Designing a minibinder for a TraR/DksA family regulator

The target is a TraR/DksA family transcriptional regulator from an Anaerolineae bacterium.

Target sequence: MANERERLEQERRRTEEEIARLRSYLETELERGAGEDEDAPDTAADIYEREKTLALIRTLEDKLASIEHALHSTVVGRYGICERCGKEIEPGRLEIMPHTTLCVRCQAEVERQLGRRRPRSEDDDR

Starting binder: DEFEEVAEDLRRQMRDFRDFVDEREDEVRRRNLSDPEYPMEFVEIKQQLESIFRRFFRLKDDGPDGNPEPLRDLRRFLQDLQDEFDRFIYEIEQ

Modelled complex:
Amino acid sequence: MANERERLEQERRRTEEEIARLRSYLETELERGAGEDEDAPDTAADIYEREKTLALIRTLEDKLASIEHALHSTVVGRYGICERCGKEIEPGRLEIMPHTTLCVRCQAEVERQLGRRRPRSEDDDR
Amino acid sequence: DEFEEVAEDLRRQMRDFRDFVDEREDEVRRRNLSDPEYPMEFVEIKQQLESIFRRFFRLKDDGPDGNPEPLRDLRRFLQDLQDEFDRFIYEIEQ
Repeated sequence: MANERERLEQERRRTEEEIARLRSYLETELERGAGEDEDAPDTAADIYEREKTLALIRTLEDKLASIEHALHSTVVGRYGICERCGKEIEPGRLEIMPHTTLCVRCQAEVERQLGRRRPRSEDDDR
Repeated sequence: DEFEEVAEDLRRQMRDFRDFVDEREDEVRRRNLSDPEYPMEFVEIKQQLESIFRRFFRLKDDGPDGNPEPLRDLRRFLQDLQDEFDRFIYEIEQ
């Protein structure tokens, strides 16, 4: 419990630092290059790099929100309890993904509900 | 049970690699290699690792028919990612 909170706080700090570094990269390497040389054309690679960096920042911001949600769960004494079914989340799952709020089964159910239900003949795919 | 043995071994490998990546990133930061070029690679490695985590738990939920081969496929993917990360760290340290 206290160990789990400490682990989540470390993840929060790392994620915040990653966001800050990517934002600094955006400001100093991608924008400065383009702004300092107006004659240099924006290449497809330059545009791709900028958009990829922005997408990564967005992904990290979503991760940060999940971490903060999990930290709140530790404060209210609900960490490690599946929010959907109320059973304990498997310790191995929490060890790998400390910010998760659903057990494996409930996570799978939520993903099926978000995704379109497919004919059963395709369930063995992949 | 072979499926459970492979699954448990893979879970440990995933955990250990996650911790290794975090430790290396902390080390690179402490050495003040504040280079804008590497932040993308650490984040990309972590995103790929998160994808492996999601695949792992989906396989455990869906697949206890005793077939460990999808887990072995995932282990090979993890090994490829570890190799990529090792090369990246080697280049940073040059």

All structures and binding effects described here are computer predictions, not laboratory measurements.

What happens when the starting binder takes the mutations E44D, R58I and K60I? The predicted effect is negative. On helix 2, E44 forms a salt bridge with the target's K52, which the shorter aspartate apparently cannot reach. Positions 58 and 60 contribute little contact before or after. The starting design remains the incumbent, the best so far.

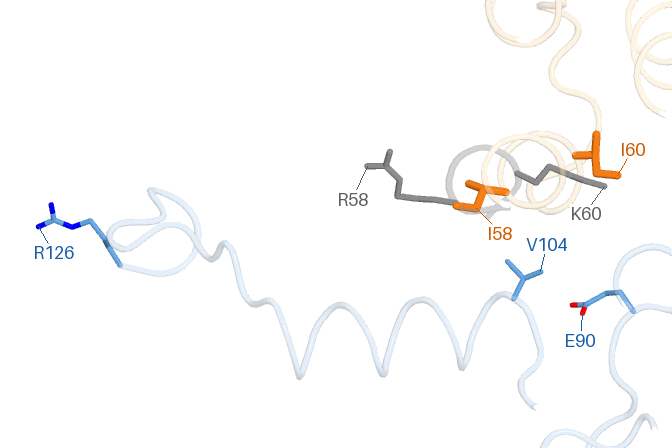
R58I and K60I near target E90, V104 and R126, with old side chains gray, new ones orange and target residues blue. In every panel, a dashed line is a polar contact in that particular model; the text follows the consensus of the predictions, so the two can differ.

Do D22E, R29K and Y38L make a difference? Predicted binding is essentially unchanged, so the incumbent stays. The helix 1 swaps conserve charge: E22 still pairs with the target's R14, and K29 with its E17. Loop residue 38 loses only a glancing contact.

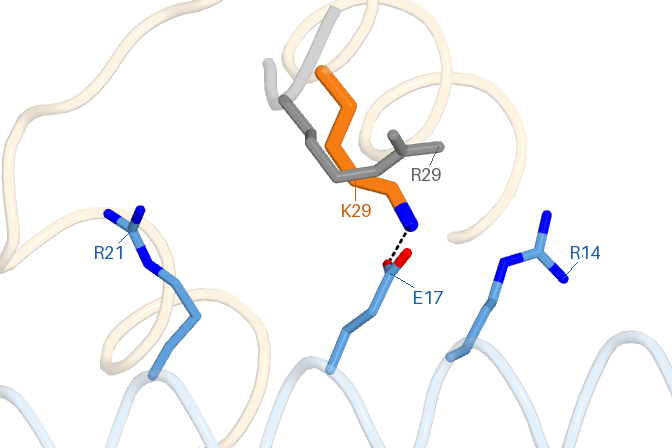
R29K with target R14, E17 and R21.

How does the binder fare with D22Y, E37V and E50R? It is a far poorer predicted binder. Tyrosine removes the charge that pairs with the target's R14, but no reliable bound arrangement emerges, so contacts cannot single out a cause.

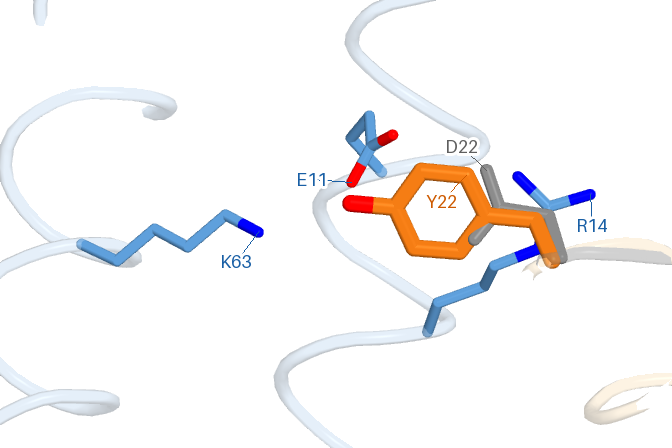
D22Y, overlaid on the earlier design's pose, with target E11, R14 and K63.

What about D22N with F77K? The predicted effect is positive, and this becomes the incumbent. Neutral N22 still rests against the target's R14, giving up the salt bridge but also removing a negative charge near its E11, which may be a worthwhile trade. Position 77, on helix 3, makes no lasting target contact, though it could matter indirectly.

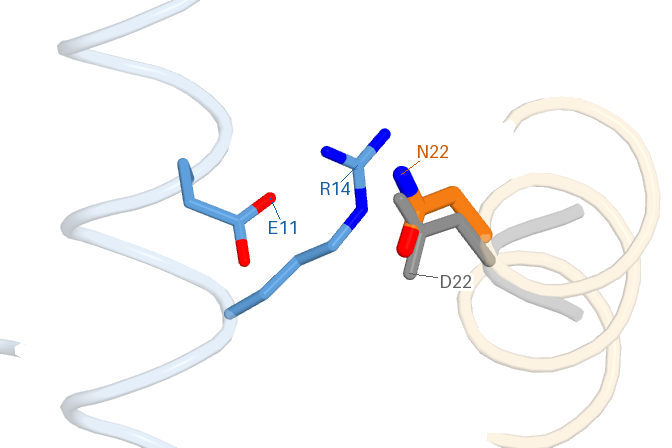
D22N with target E11 and R14.

Where do P36A and R54N lead? They are expected to enhance affinity, and both are carried forward. On helix 2, R54 only grazes the target, whereas N54 hydrogen-bonds to the target's R93 and lies against M97 and Q107. A compact, neutral side chain plausibly fits better beside that arginine. In the loop, A36 gives up proline's contact with the target's Y25, which the binder's P39 picks up.

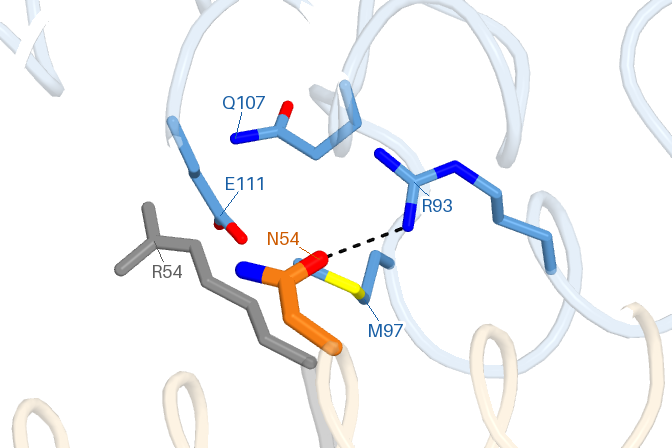
R54N with target R93, M97, Q107 and E111.

What follows from R11W and M14P in helix 1? The variant is a poorer predicted binder. Tryptophan spreads over the target's G92, E95 and I96 but sacrifices arginine's salt bridge to E95. Proline, lacking a backbone NH, may also disturb the helix.

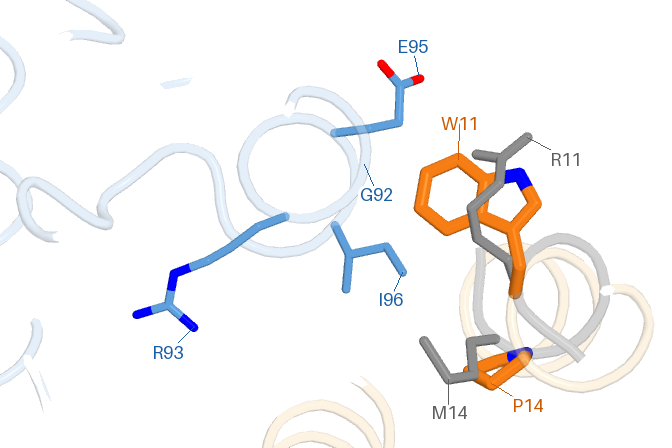
R11W and M14P with target G92, R93, E95 and I96.

How do D26T and P39D play out? They are expected to reduce affinity. D39 trades proline's contact with the target's Y25 for a salt bridge to R21, while T26 loses the bridge to the target's R14. The new pairing seems not to cover those losses.

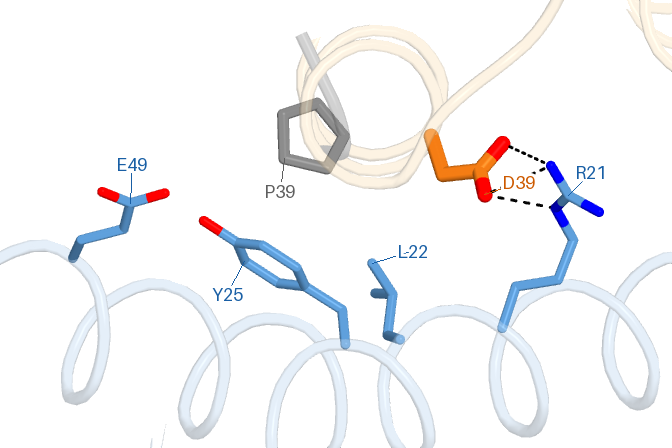
P39D with target R21, L22, Y25 and E49.

What do S34D, D61Y and D62L bring? The result is a better predicted binder and the new incumbent. On helix 2, D61 holds a negative charge near the target's E90. Tyrosine removes that repulsion and lies against both E90 and V104, while L62 adds its own contact with V104. Covering this nonpolar side chain probably helps, though the round does not separate the mutations. Loop residue 34 stays clear of the target.

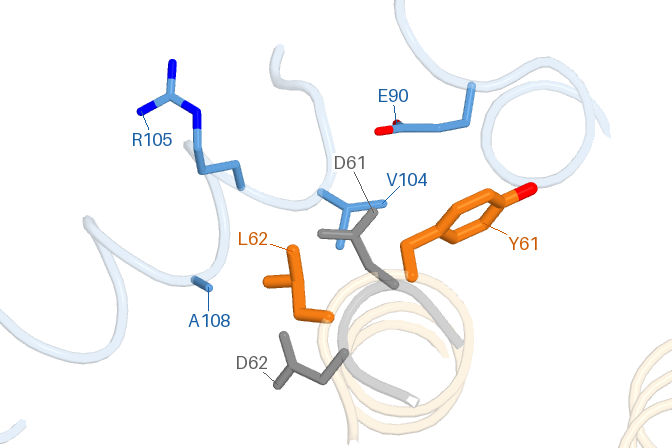
D61Y and D62L with target E90, V104, R105 and A108.

And if the incumbent receives M14R and M40P? The predicted effect is strongly negative. On helix 2, M40 nestles among the target's L22, E49, K52 and L56, whereas proline meets only Y25. Although the binder's new R14 reaches the target's I96, the binder shifts, and its R15 loses hold of E95 and I96.

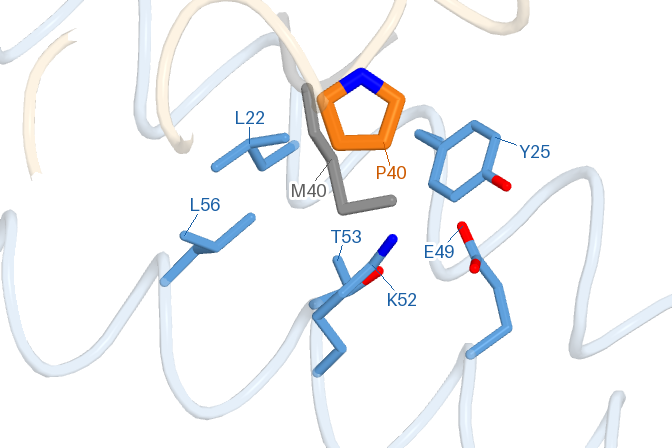
M40P with target L22, Y25, E49, K52, T53 and L56.

What is the effect of E50K and F57L in helix 2? Affinity is expected to fall sharply. F57 covers the target's G92, R93, I96, M97 and V104, but the smaller leucine keeps only R93 and V104. K50 abandons the target's M97 and a hydrogen bond to H99 for a salt bridge with D125. The binder's R11, R15 and R18 also stop packing against I96, suggesting that this whole patch loosens.

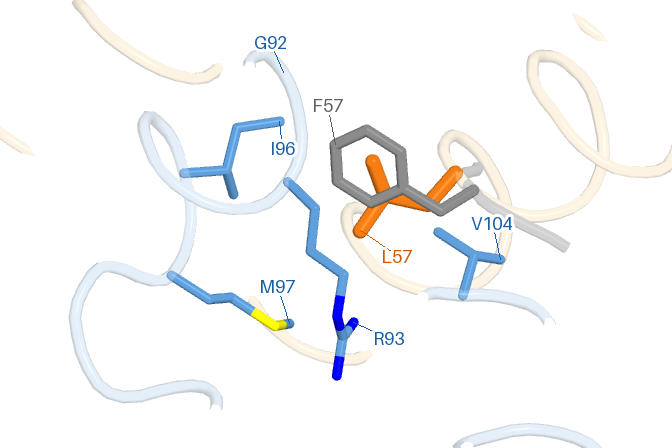
F57L with target G92, R93, I96, M97 and V104.

How does M40P behave alongside Q47L and L81V? This is a poorer predicted binder. Proline again exchanges methionine's broad contact for the target's Y25 alone. L47 touches the target's T59 but cannot hydrogen-bond to it as glutamine does. Position 81, on helix 3, stays off the interface.

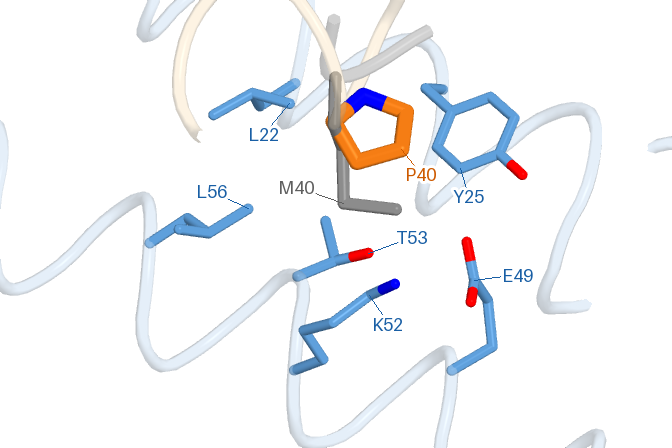
M40P with target L22, Y25, E49, K52, T53 and L56.

What comes of D26Q and D35F? The predicted effect is negative. Each removes a salt bridge to a target arginine: Q26 lets go of R14, and F35, in the loop, merely leans on R21. These arginines appear to favor acidic partners at these positions.

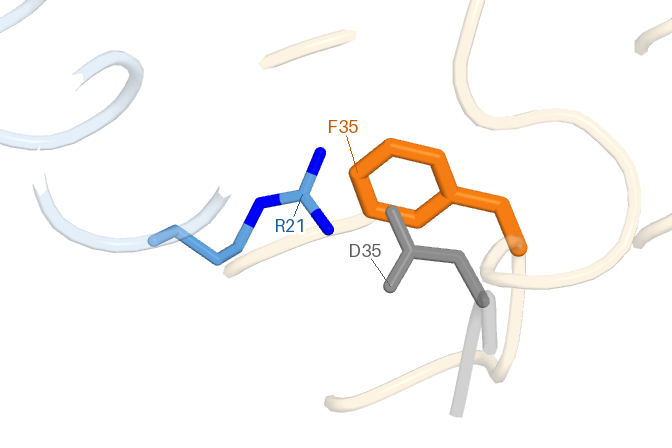
D35F with target R21.

Do N22Y and Y61Q change the picture? The pair is expected to reduce affinity. Y22 adds a hydrogen bond to the target's E11, and Q61 still touches its E90 and V104, so the local contacts offer little explanation. Elsewhere, the binder's D35 loses its bridge to the target's R21.

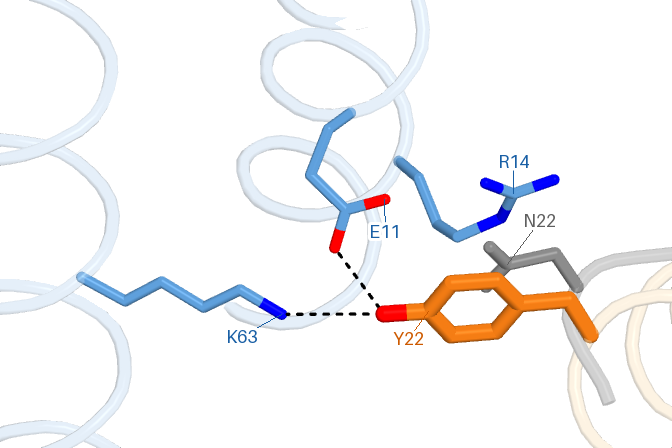
N22Y with target E11, R14 and K63.

What do R18Q and D26E do to helix 1? They make a much poorer predicted binder. R18 hydrogen-bonds to the backbone of the target's E95 and I96 and packs against I96, while glutamine retains only the bond to I96. Since E26 preserves the bridge to the target's R14, losing arginine's reach is the likelier cause.

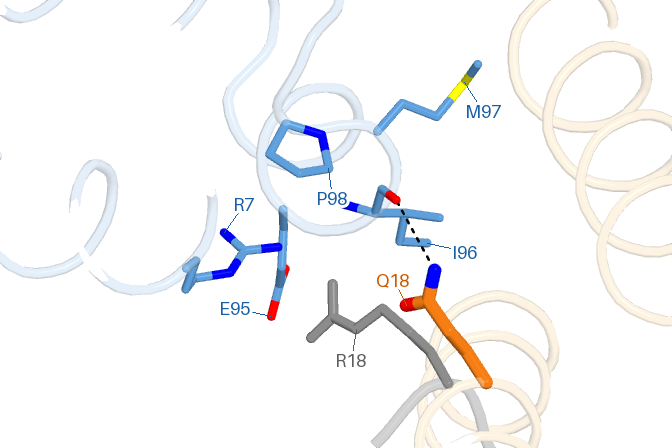
R18Q with target R7, E95, I96, M97 and P98.

How does the incumbent respond to R29Y and F57Y? The predicted effect is heavily negative, despite new hydrogen bonds from Y29 to the target's E18 and from Y57 to its G92 backbone. Y57 loses the target's M97 and V104, perhaps because its hydroxyl repositions the ring. The binder's D26 also loses its salt bridge.

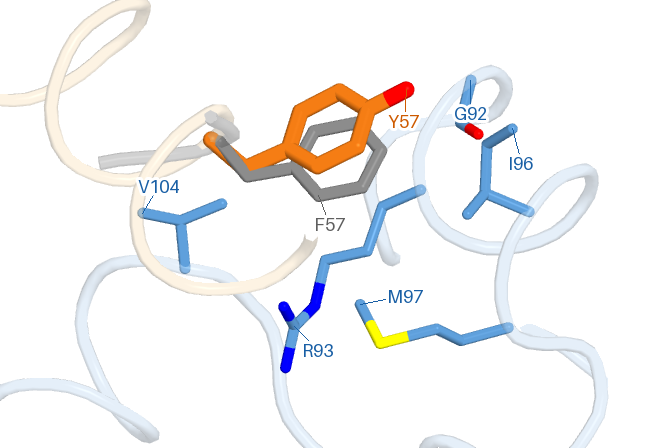
F57Y with target G92, R93, I96, M97 and V104.

What results from V43D and E50W in helix 2? They are expected to lower affinity. D43 keeps valine's neighbors but puts a negative charge beside the target's E18 and nonpolar L56 and L60, a probable mismatch. W50 lies against the target's M97, H99 and T100 but forfeits the hydrogen bond to H99.

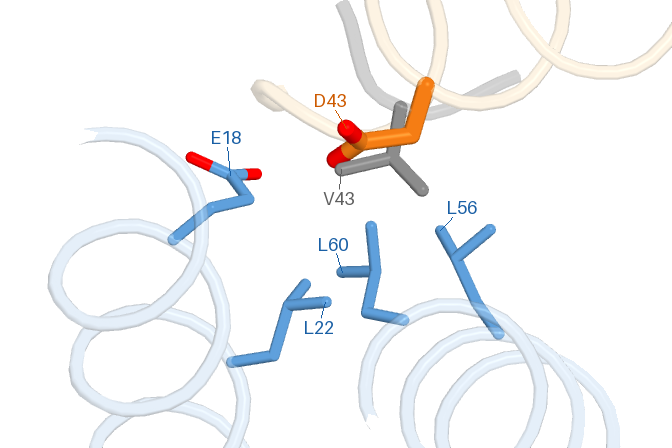
V43D with target E18, L22, L56 and L60.

The best design overall carries D22N, S34D, P36A, R54N, D61Y, D62L and F77K. It is a far better predicted binder than the start, with a confidently modelled interface.

Final binder: DEFEEVAEDLRRQMRDFRDFVNEREDEVRRRNLDDAEYPMEFVEIKQQLESIFNRFFRLKYLGPDGNPEPLRDLRRKLQDLQDEFDRFIYEIEQ

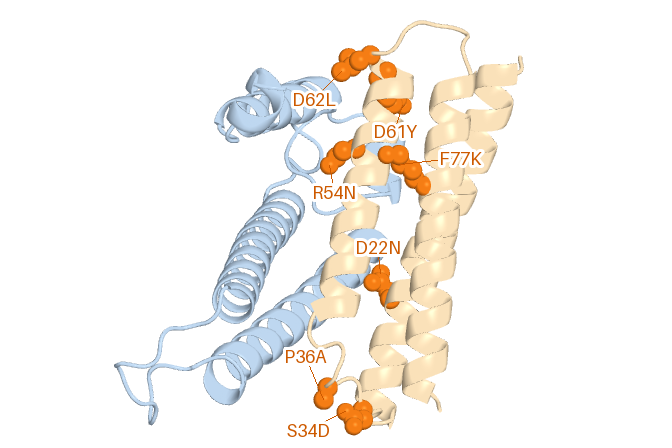
The final complex, with the target pale blue, the binder pale orange and side chains changed from the start as orange spheres.

What does this target want from a binder? Because every round combines mutations, individual preferences are inferences. Around the target's E95, I96 and M97, the predictions favor arginines at binder positions 11, 15 and 18, phenylalanines at 53 and 57, and hydrogen-bonding E50 and N54. Nearby, Y61 and L62 supply nonpolar cover for the target's V104.

Along the target's earlier helices, the predictions favor nonpolar M40 and V43 against its leucines, Q47 for a hydrogen bond to its T59, and neutral N22 near its E11. Acidic binder residues at 26, 35 and 44 pair with the target's R14, R21 and K52, respectively.

They argue against proline at binder position 40, a charge at 43, tyrosine at 22, shortening R18, and replacing E50 or F57. A new hydrogen bond or salt bridge is not expected to help reliably when it costs established contacts.